A binder for this site has to cover a chemically mixed surface, where greasy side chains lie among histidines, charged groups and loops with exposed backbone. Burying the nonpolar parts pays, but any polar group buried along with them needs a partner to replace the water it loses. The target is subunit IIA of a PTS sugar transporter from Spiroplasma, and the binder is a helical miniprotein of 94 residues.

Target sequence: MEKNQILKPEQIFLDIDESSQKETFIKIASVAKELNFINKEKKLIKAFYKREKESSTGFGDGFAIPHARNNDIKKPGIFFLRLKDGVEWDALDGNPVKIVIALIVPLDKASDTHLELLSKVAQRIIKPEVQKVLSTSKDKEKILKELMG

Starting binder: MKEKLVMLANSLRNVVVDYFLGWGNKEEFYKSLDYIAKKILEYKEEAKELYKEFIKLLKDAAKGKETAKDKKELEEKLKDVLKKADKEFEKILQ

The predicted pose of the binder on its target:
């Protein structure tokens, strides 16, 4: 089953000018609000920072998967941002981040797929053939397909 | 190869953190650990026995989440688990 409903081309941004972790969080929150995933941009930005404070979401090799879960998030969403230049993310391997894959999940009461989705994204981005597409393709549909499988 | 192991280790760290934050249930947590473990072994099979002990350590430490009395104790337990996990992963990277 494809999970394309949580990631659409309108949630993919290629070679954008954002040049800091803060600017990427602001961009993600703006898009998430515009696409009706959330009501309050500041609340999502705060949630990203609160999560980063626990342990960096910089996964290495230029990738970060910032993620947040709160009661303002209406539906699960993935947002893909490829930055023109690497930005500081306190990643464990010491490298700047160029590819940001944000995950937002509603705060619900049931057993959910948050950890599975996080793990799935992480497993996709370690594959060299996937990394190459995510780093170089200008085709949003191709990026969507490689990330979601 | 080493970069991929680091990325997988970071995946494990994030799964542990998210579980301690209450994002996901125990069953999902164990499935995620086992899934990531299988991926690590694809890159370094010779670490198999060490990795079995590492996963067991993470599962045992995660039980400490359920015994924490307040938020401060939970944060202390999380810091302890992450510190132990980092030490064990450095052995796997050797």
């Amino acid at each position: 089953m494809e999970k394309n409903q949580i990631l659409k081309p309108e949630q993919i941004f290629l070679d954008i000018d954002e040049s800091s972790q803060k600017e990427t969080f602001i961009k993600i929150a703006s898009v998430a609000k515009e696409l009706n995933f959330i009501n309050k941009e500041k609340k999502l930005i705060k949630a990203f920072y609160k999560r980063e404070k626990e342990s960096s979401t910089g996964f290495g090799d230029g990738f970060a998967i910032p993620h947040a879960r709160n009661n303002d998030i209406k539906k699960p969403g993935i947002f893909f941002l490829r930055l023109k230049d690497g930005v500081e993310w306190d990643a464990l391997d010491g490298n700047p981040v160029k590819i940001v894959i944000a995950l937002i999940v509603p705060l619900d009461k049931a057993s959910d797929t948050h950890l599975e989705l996080l793990s799935k994204v992480a497993q996709r981005i370690i594959k060299p053939e996937v990394q190459k597409v995510l780093s170089t393709s200008k085709d949003k549909e191709k990026i969507l397909k490689e990330l979601m499988g | 190869m080493k970069e991929k192991l680091v990325m997988l280790a970071n995946s494990l760290r994030n799964v542990v953190v998210d579980y301690f934050l209450g994002w996901g249930n125990k069953e999902e947590f164990y499935k995620s650990l086992d899934y990531i473990a299988k991926k690590i072994l694809e890159y370094k099979e010779e670490a198999k026995e060490l990795y079995k002990e590492f996963i067991k350590l993470l599962k045992d430490a995660a039980k400490g989440k359920e015994t924490a009395k307040d938020k401060k104790e939970l944060e202390e337990k999380l810091k302890d688990v992450l510190k132990k996990a980092d030490k064990e992963f450095e052995k796997i990277l050797q």

Every structure and outcome here is computed rather than measured, with effects judged by comparing how predicted interfaces score. Each design makes one or more swaps in the incumbent, the best binder so far.

The first design is L21K. In the binder's first helix, L21 only grazes target R51 and E54. Predicted binding is improved, and L21K is carried forward. The lysine is just as loosely engaged with those residues, so the contacts do not explain the gain, although a positive charge near E54 may help.

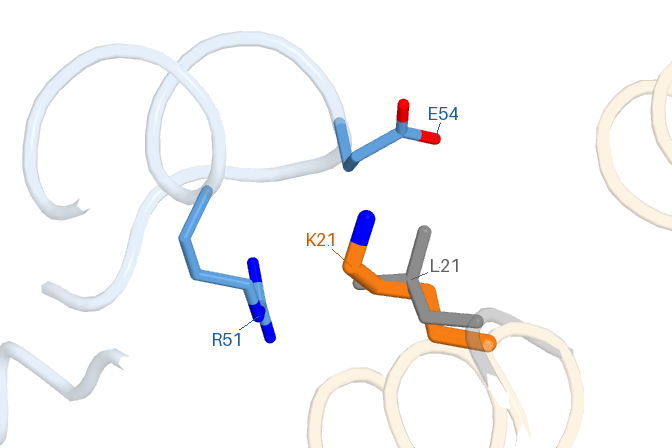
L21K beside target R51 and E54, with the old side chain in gray, the new one in orange and the target's residues in blue. Throughout, dashed lines are the polar contacts of just the one model drawn; the text follows the consensus of the predictions, so the two can differ.

N14F replaces an asparagine in the same helix that hydrogen-bonds to target R51 and rests against F59 and H67. The ranking is essentially unchanged, and the incumbent stays. The phenylalanine gives up the hydrogen bond but touches target T57, F59, I65, H67 and L118. Wider nonpolar contact may roughly repay the lost polar one.

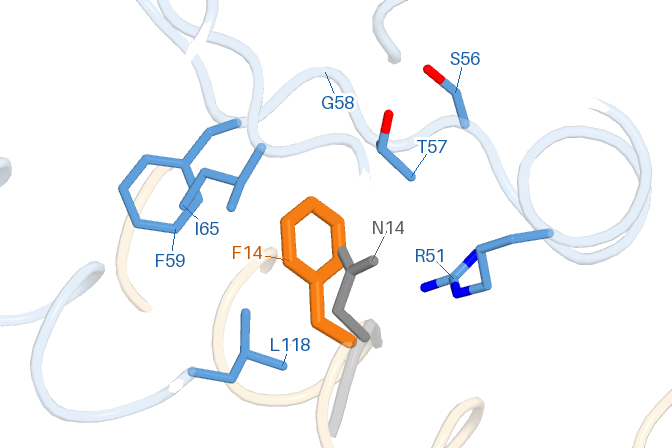
N14F among target R51, T57, F59, I65 and L118.

Next come M7R, Y19I and G24R together. Binder M7 lies across target G60, D61, F63, I125 and I126, Y19 leans on target L115, and the backbone of G24, in the loop after the first helix, hydrogen-bonds to target D112. This design ranks far lower, and no reliable binding mode emerges. Putting a charge into methionine's largely greasy surroundings could be costly, but either of the other swaps could also be responsible.

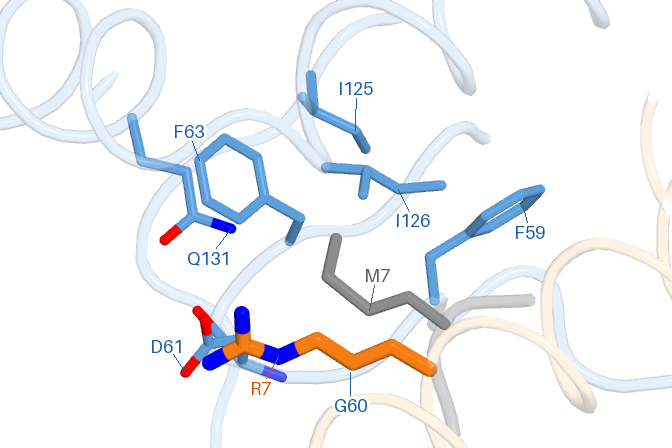
M7R, laid onto the earlier design's pose, near target F59, G60, D61, F63, I125 and I126.

Another design combines G24I with S32L and Y35R in the second helix. Binder G24 makes its backbone bond to target D112, S32 skims target L115 and S119, and Y35 rests on target Q123. The combination is computed to be strongly unfavorable, and the binder cannot be placed with confidence. A branched side chain may strain the loop, though its effect cannot be separated from those of the two helix swaps.

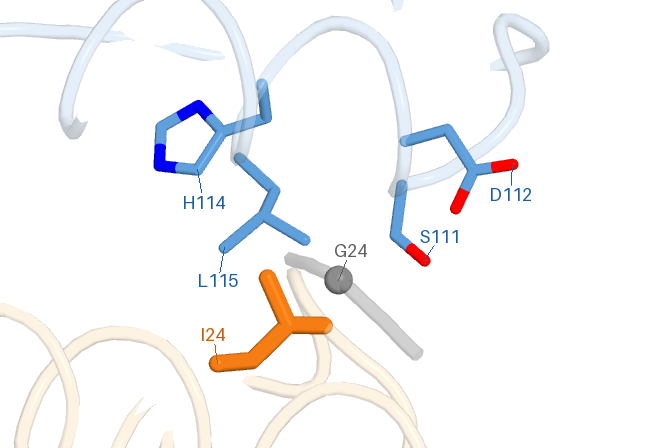
G24I near target S111, D112, H114 and L115.

V6K alters a first-helix valine that makes only glancing contact with target F59 and D93. The swap is predicted to weaken binding greatly. The lysine just reaches D93, and binder E3 loses touch with target D61, while binder K4 and K21 gain salt bridges to target D61 and E54. These contacts do not account for so large a drop, and they show that added salt bridges need not mean a better design.

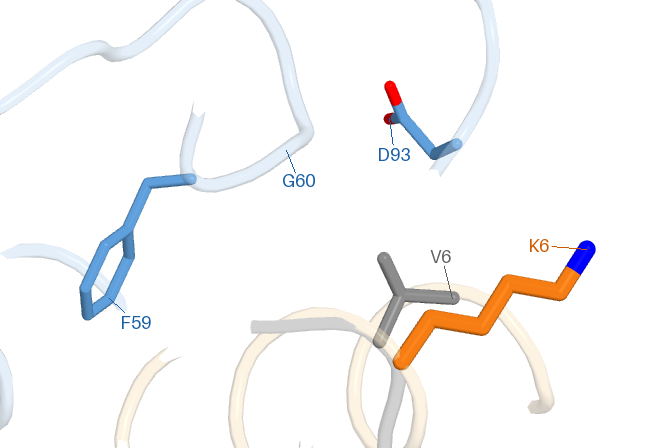
V6K near target F59, G60 and D93.

G24H changes only the loop glycine whose backbone bonds to target D112. The result is far inferior by the score, with no trustworthy model of the complex. This time the loss belongs to position 24 alone. Glycine can adopt backbone angles and fit spaces that other residues cannot, and either property might be needed here. That would also fit the designs containing arginine or isoleucine at this position.

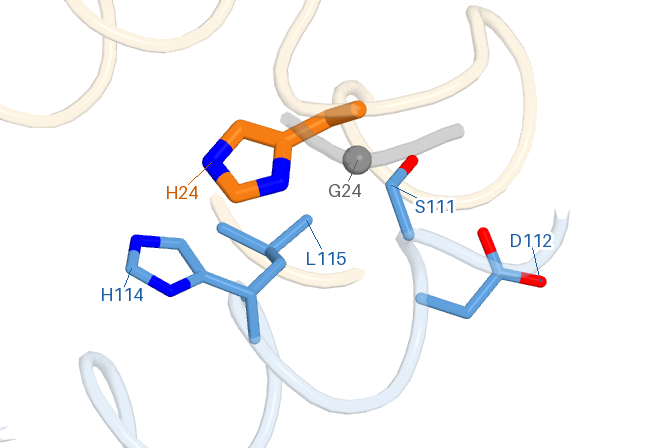
G24H near target S111, D112, H114 and L115.

D18E, E28Q and F29G arrive as a group. In the binder's first helix, D18 forms a salt bridge with target R51 and hydrogen bonds with H67 and H114. In the second, E28 touches target L115 near the like charges of D112 and E116, and F29 brushes L115. Predicted binding is sharply reduced, and the binder's placement becomes uncertain. Glutamate keeps the charge but may be too long for the aspartate's network. Alternatively, glycine at position 29 may destabilize its helix.

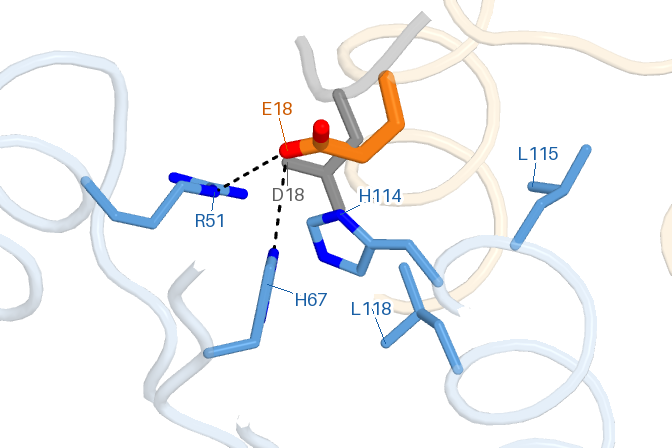
D18E among target R51, H67, H114, L115 and L118.

N14H, V17A and D18Q all fall on the first helix. Binder N14 hydrogen-bonds to target R51, V17 sits against target R51 and E54, and D18 links target R51, H67 and H114. The design ranks much lower and yields no dependable bound structure. All three swaps alter residues that touch R51, and glutamine cannot form the salt bridge. Both replacements of D18 thus accompany large losses, which suggests that aspartate matters, though neither is tested alone.

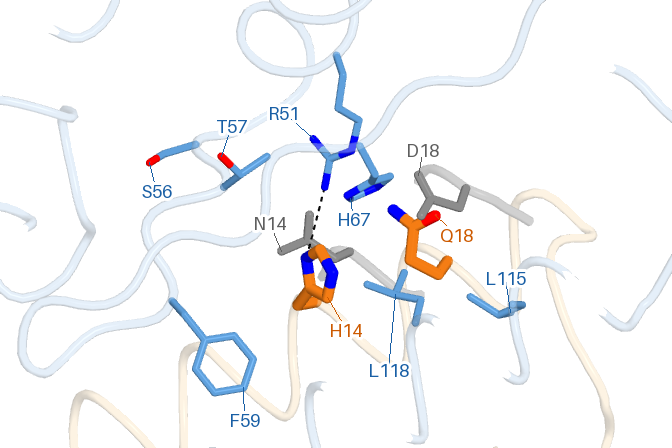
N14H and D18Q near target R51, T57, F59, H67, L115 and L118.

L8K exchanges a first-helix leucine that presses against target I126. By the score it is far inferior, and the prediction settles on no convincing arrangement of the two chains. A likely reason is that a nonpolar pairing gives way to a charged group that is expensive to remove from water. The leucine may also support the binder's own fold.

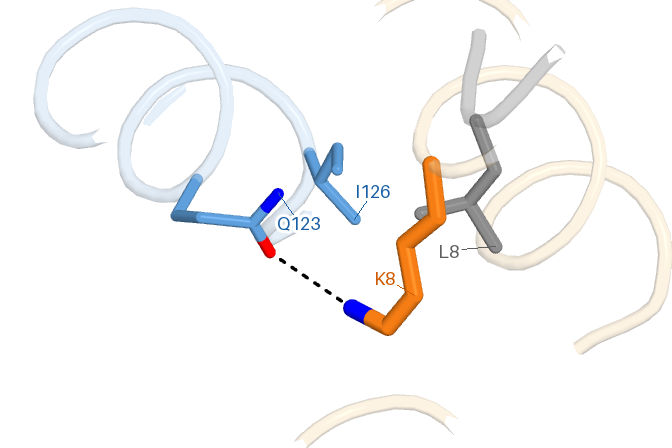
L8K beside target Q123 and I126.

The next design brings together N10S, S11H and N14F. Binder N10 hydrogen-bonds to the backbone of target G58 and F59 and touches F59 and L92. Binder S11 also meets F59, as does N14, which bonds to target R51. The set is computed to be favorable, and all three swaps join L21K in the incumbent. S10 keeps the bond to the F59 backbone, H11 reaches target S119 and A122, and F14 again settles among T57, F59, I65, H67 and L118. Since N14F alone makes little difference, the gain appears to need one or both of the other swaps, perhaps in cooperation with the new ring.

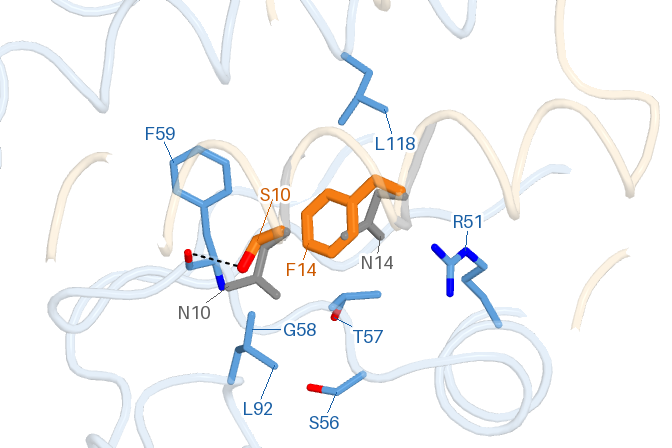
N14F and N10S near target R51, T57, G58, F59, L92 and L118.

V6I is accompanied by L50Q and E90K. In the current incumbent, binder V6 touches target L92 and D93, while L50 in the third helix and E90 in the fourth have no lasting contact with the target. The design ranks higher and becomes the incumbent, with all three swaps kept. I6 lies against D93, and the other two positions remain out of contact. Position 6 evidently accepts isoleucine, in contrast to lysine, perhaps because it stays nonpolar. The contacts offer no clear cause for the gain, however, and the distant swaps may contribute.

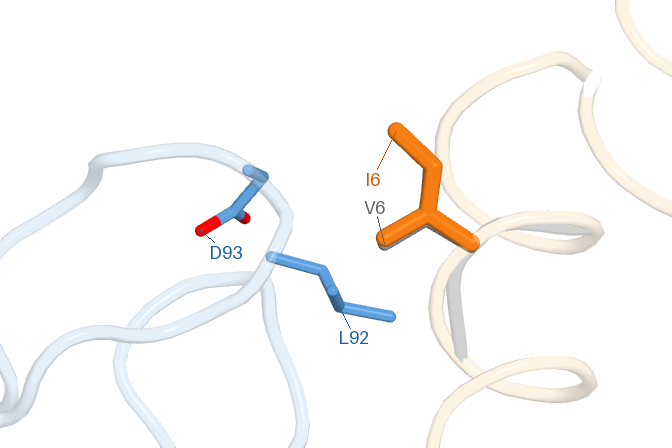
V6I beside target L92 and D93.

E28D shortens a second-helix glutamate that rests on target L115. Predicted binding is about the same, so the swap is not retained. The aspartate still touches L115 and sits near the like charge of target E116. With charge and contact preserved, the exact length of this side chain seems to matter little.

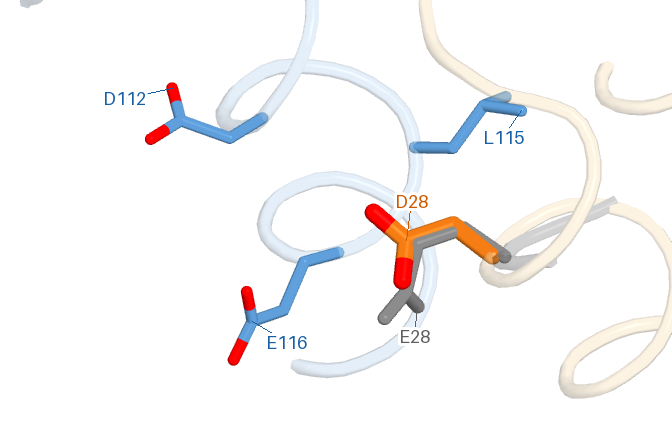
E28D near target D112, L115 and E116.

L12A trims a first-helix leucine that has no persistent contact with the target. The score hardly moves, and the incumbent stands. Alanine makes no steady contact either. Elsewhere, binder H11 and K21 pick up target S119 and R51, while binder G22 loses a backbone bond to target R69. The leucine's bulk appears unnecessary for the modelled interface.

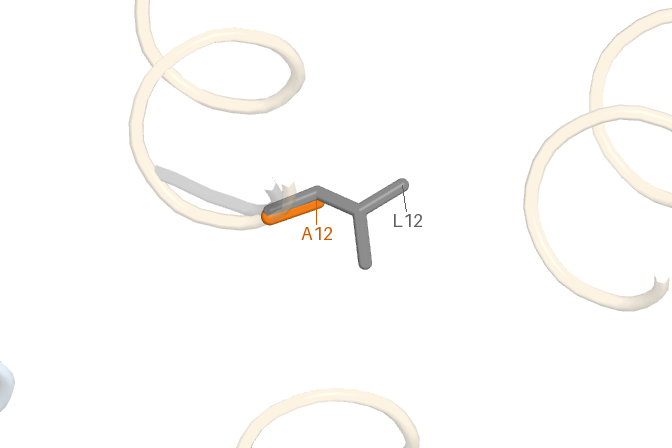
L12A, with no target residue close enough to be drawn.

N25P is joined by K59D and D60E. Binder N25, in the loop, hydrogen-bonds to the backbone of target S111, whereas binder K59 and D60, in the third helix, do not engage the target. The design ranks level with the incumbent and is set aside. Proline loses the hydrogen bond and lies against target D112, and the helix positions still make no steady contact. The bond to S111 therefore seems dispensable, at least in this combination.

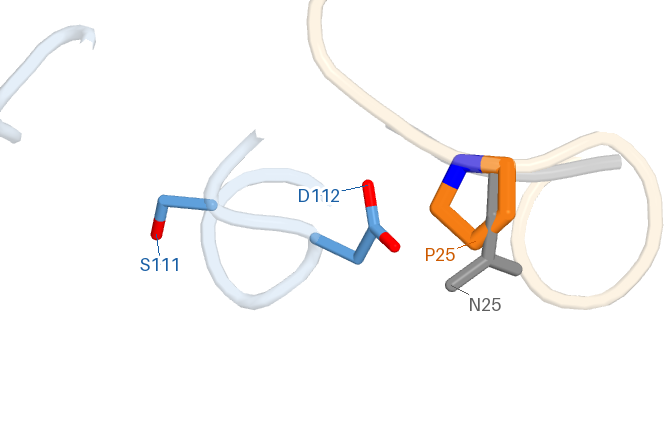
N25P beside target S111 and D112.

S10A removes the hydroxyl from a binder serine that touches target F59 and hydrogen-bonds to its backbone. Predicted binding is effectively unchanged, and serine stays. Alanine keeps the contact with F59 without the bond, which suggests that a small side chain suffices here whether or not it is polar.

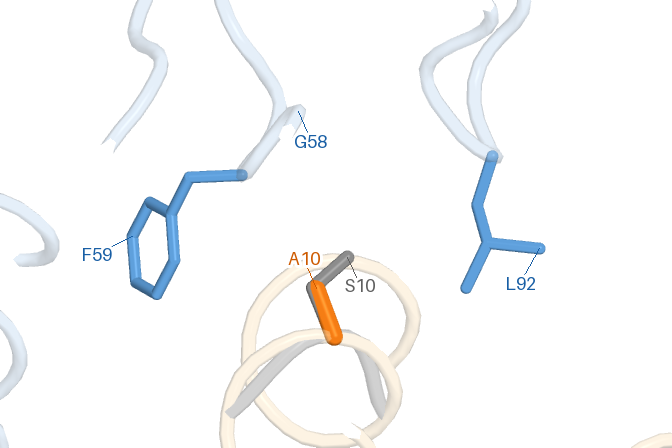
S10A near target G58, F59 and L92.

A62H enlarges a third-helix alanine with no regular target contact. The design is neither superior nor inferior by the score and is not adopted. The histidine also stays clear of the target, which probably explains the tie. Binder H11 gains a hydrogen bond to target S119 and binder G22 loses its bond to target R69, with no evident net effect.

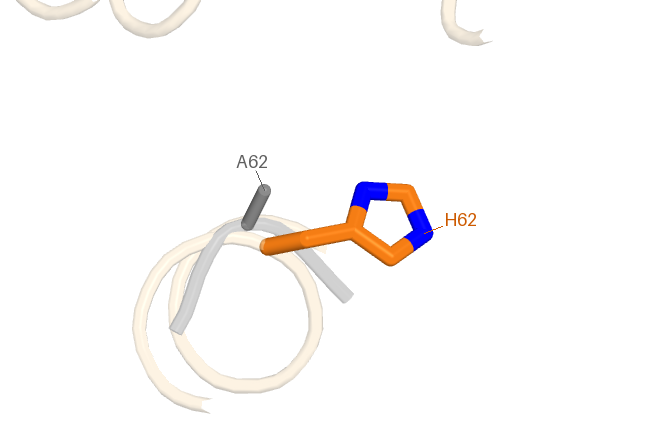
A62H, with no target residue close enough to be drawn.

The best design overall carries V6I, N10S, S11H, N14F, L21K, L50Q and E90K. It ranks far above the starting binder, and its interface is predicted with confidence.

Final binder: MKEKLIMLASHLRFVVVDYFKGWGNKEEFYKSLDYIAKKILEYKEEAKEQYKEFIKLLKDAAKGKETAKDKKELEEKLKDVLKKADKEFKKILQ

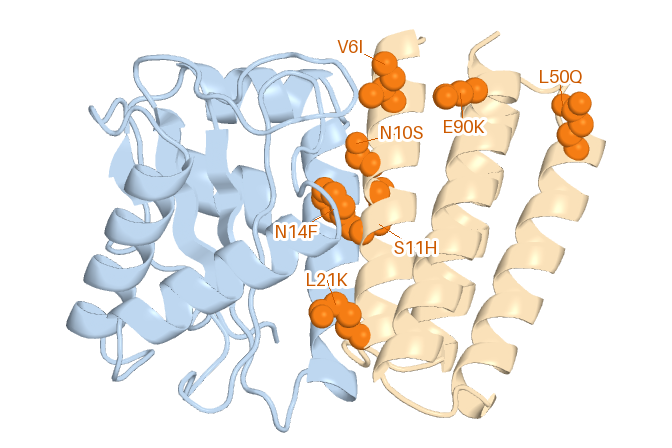
The whole final complex, with the target in pale blue, the binder in pale orange and the side chains that differ from the start as orange spheres.

The predictions favor a binder whose first helix and following loop carry most of the interface. Nonpolar binder residues M7 and L8 cover target I126, with M7 also reaching F59, while F14 fills the space by target F59, I65 and L118. Binder position 10 does well with a small residue and position 6 with valine or isoleucine. Histidine at 11, facing target A122, is favored as part of a set with S10 and F14.

Farther along, the models favor keeping the short acidic binder D18 against target R51, H67 and H114, lysine at 21 near target E54, and glycine at 24. Binder W23 lies against target R51, H67, A68, R69 and H114 but is never varied, so its importance is inferred from contacts alone. Binder Y19 and E28 on target L115, and Y35 on target Q123, extend the interface.

The clearest things to avoid are lysine at binder position 6 or 8 and histidine, or probably any bulky residue, at 24. Replacing M7 or D18 looks risky, though that evidence comes only from combined swaps. Binder positions 12, 25, 28, 59, 60 and 62 accept the changes tried with little effect on predicted binding.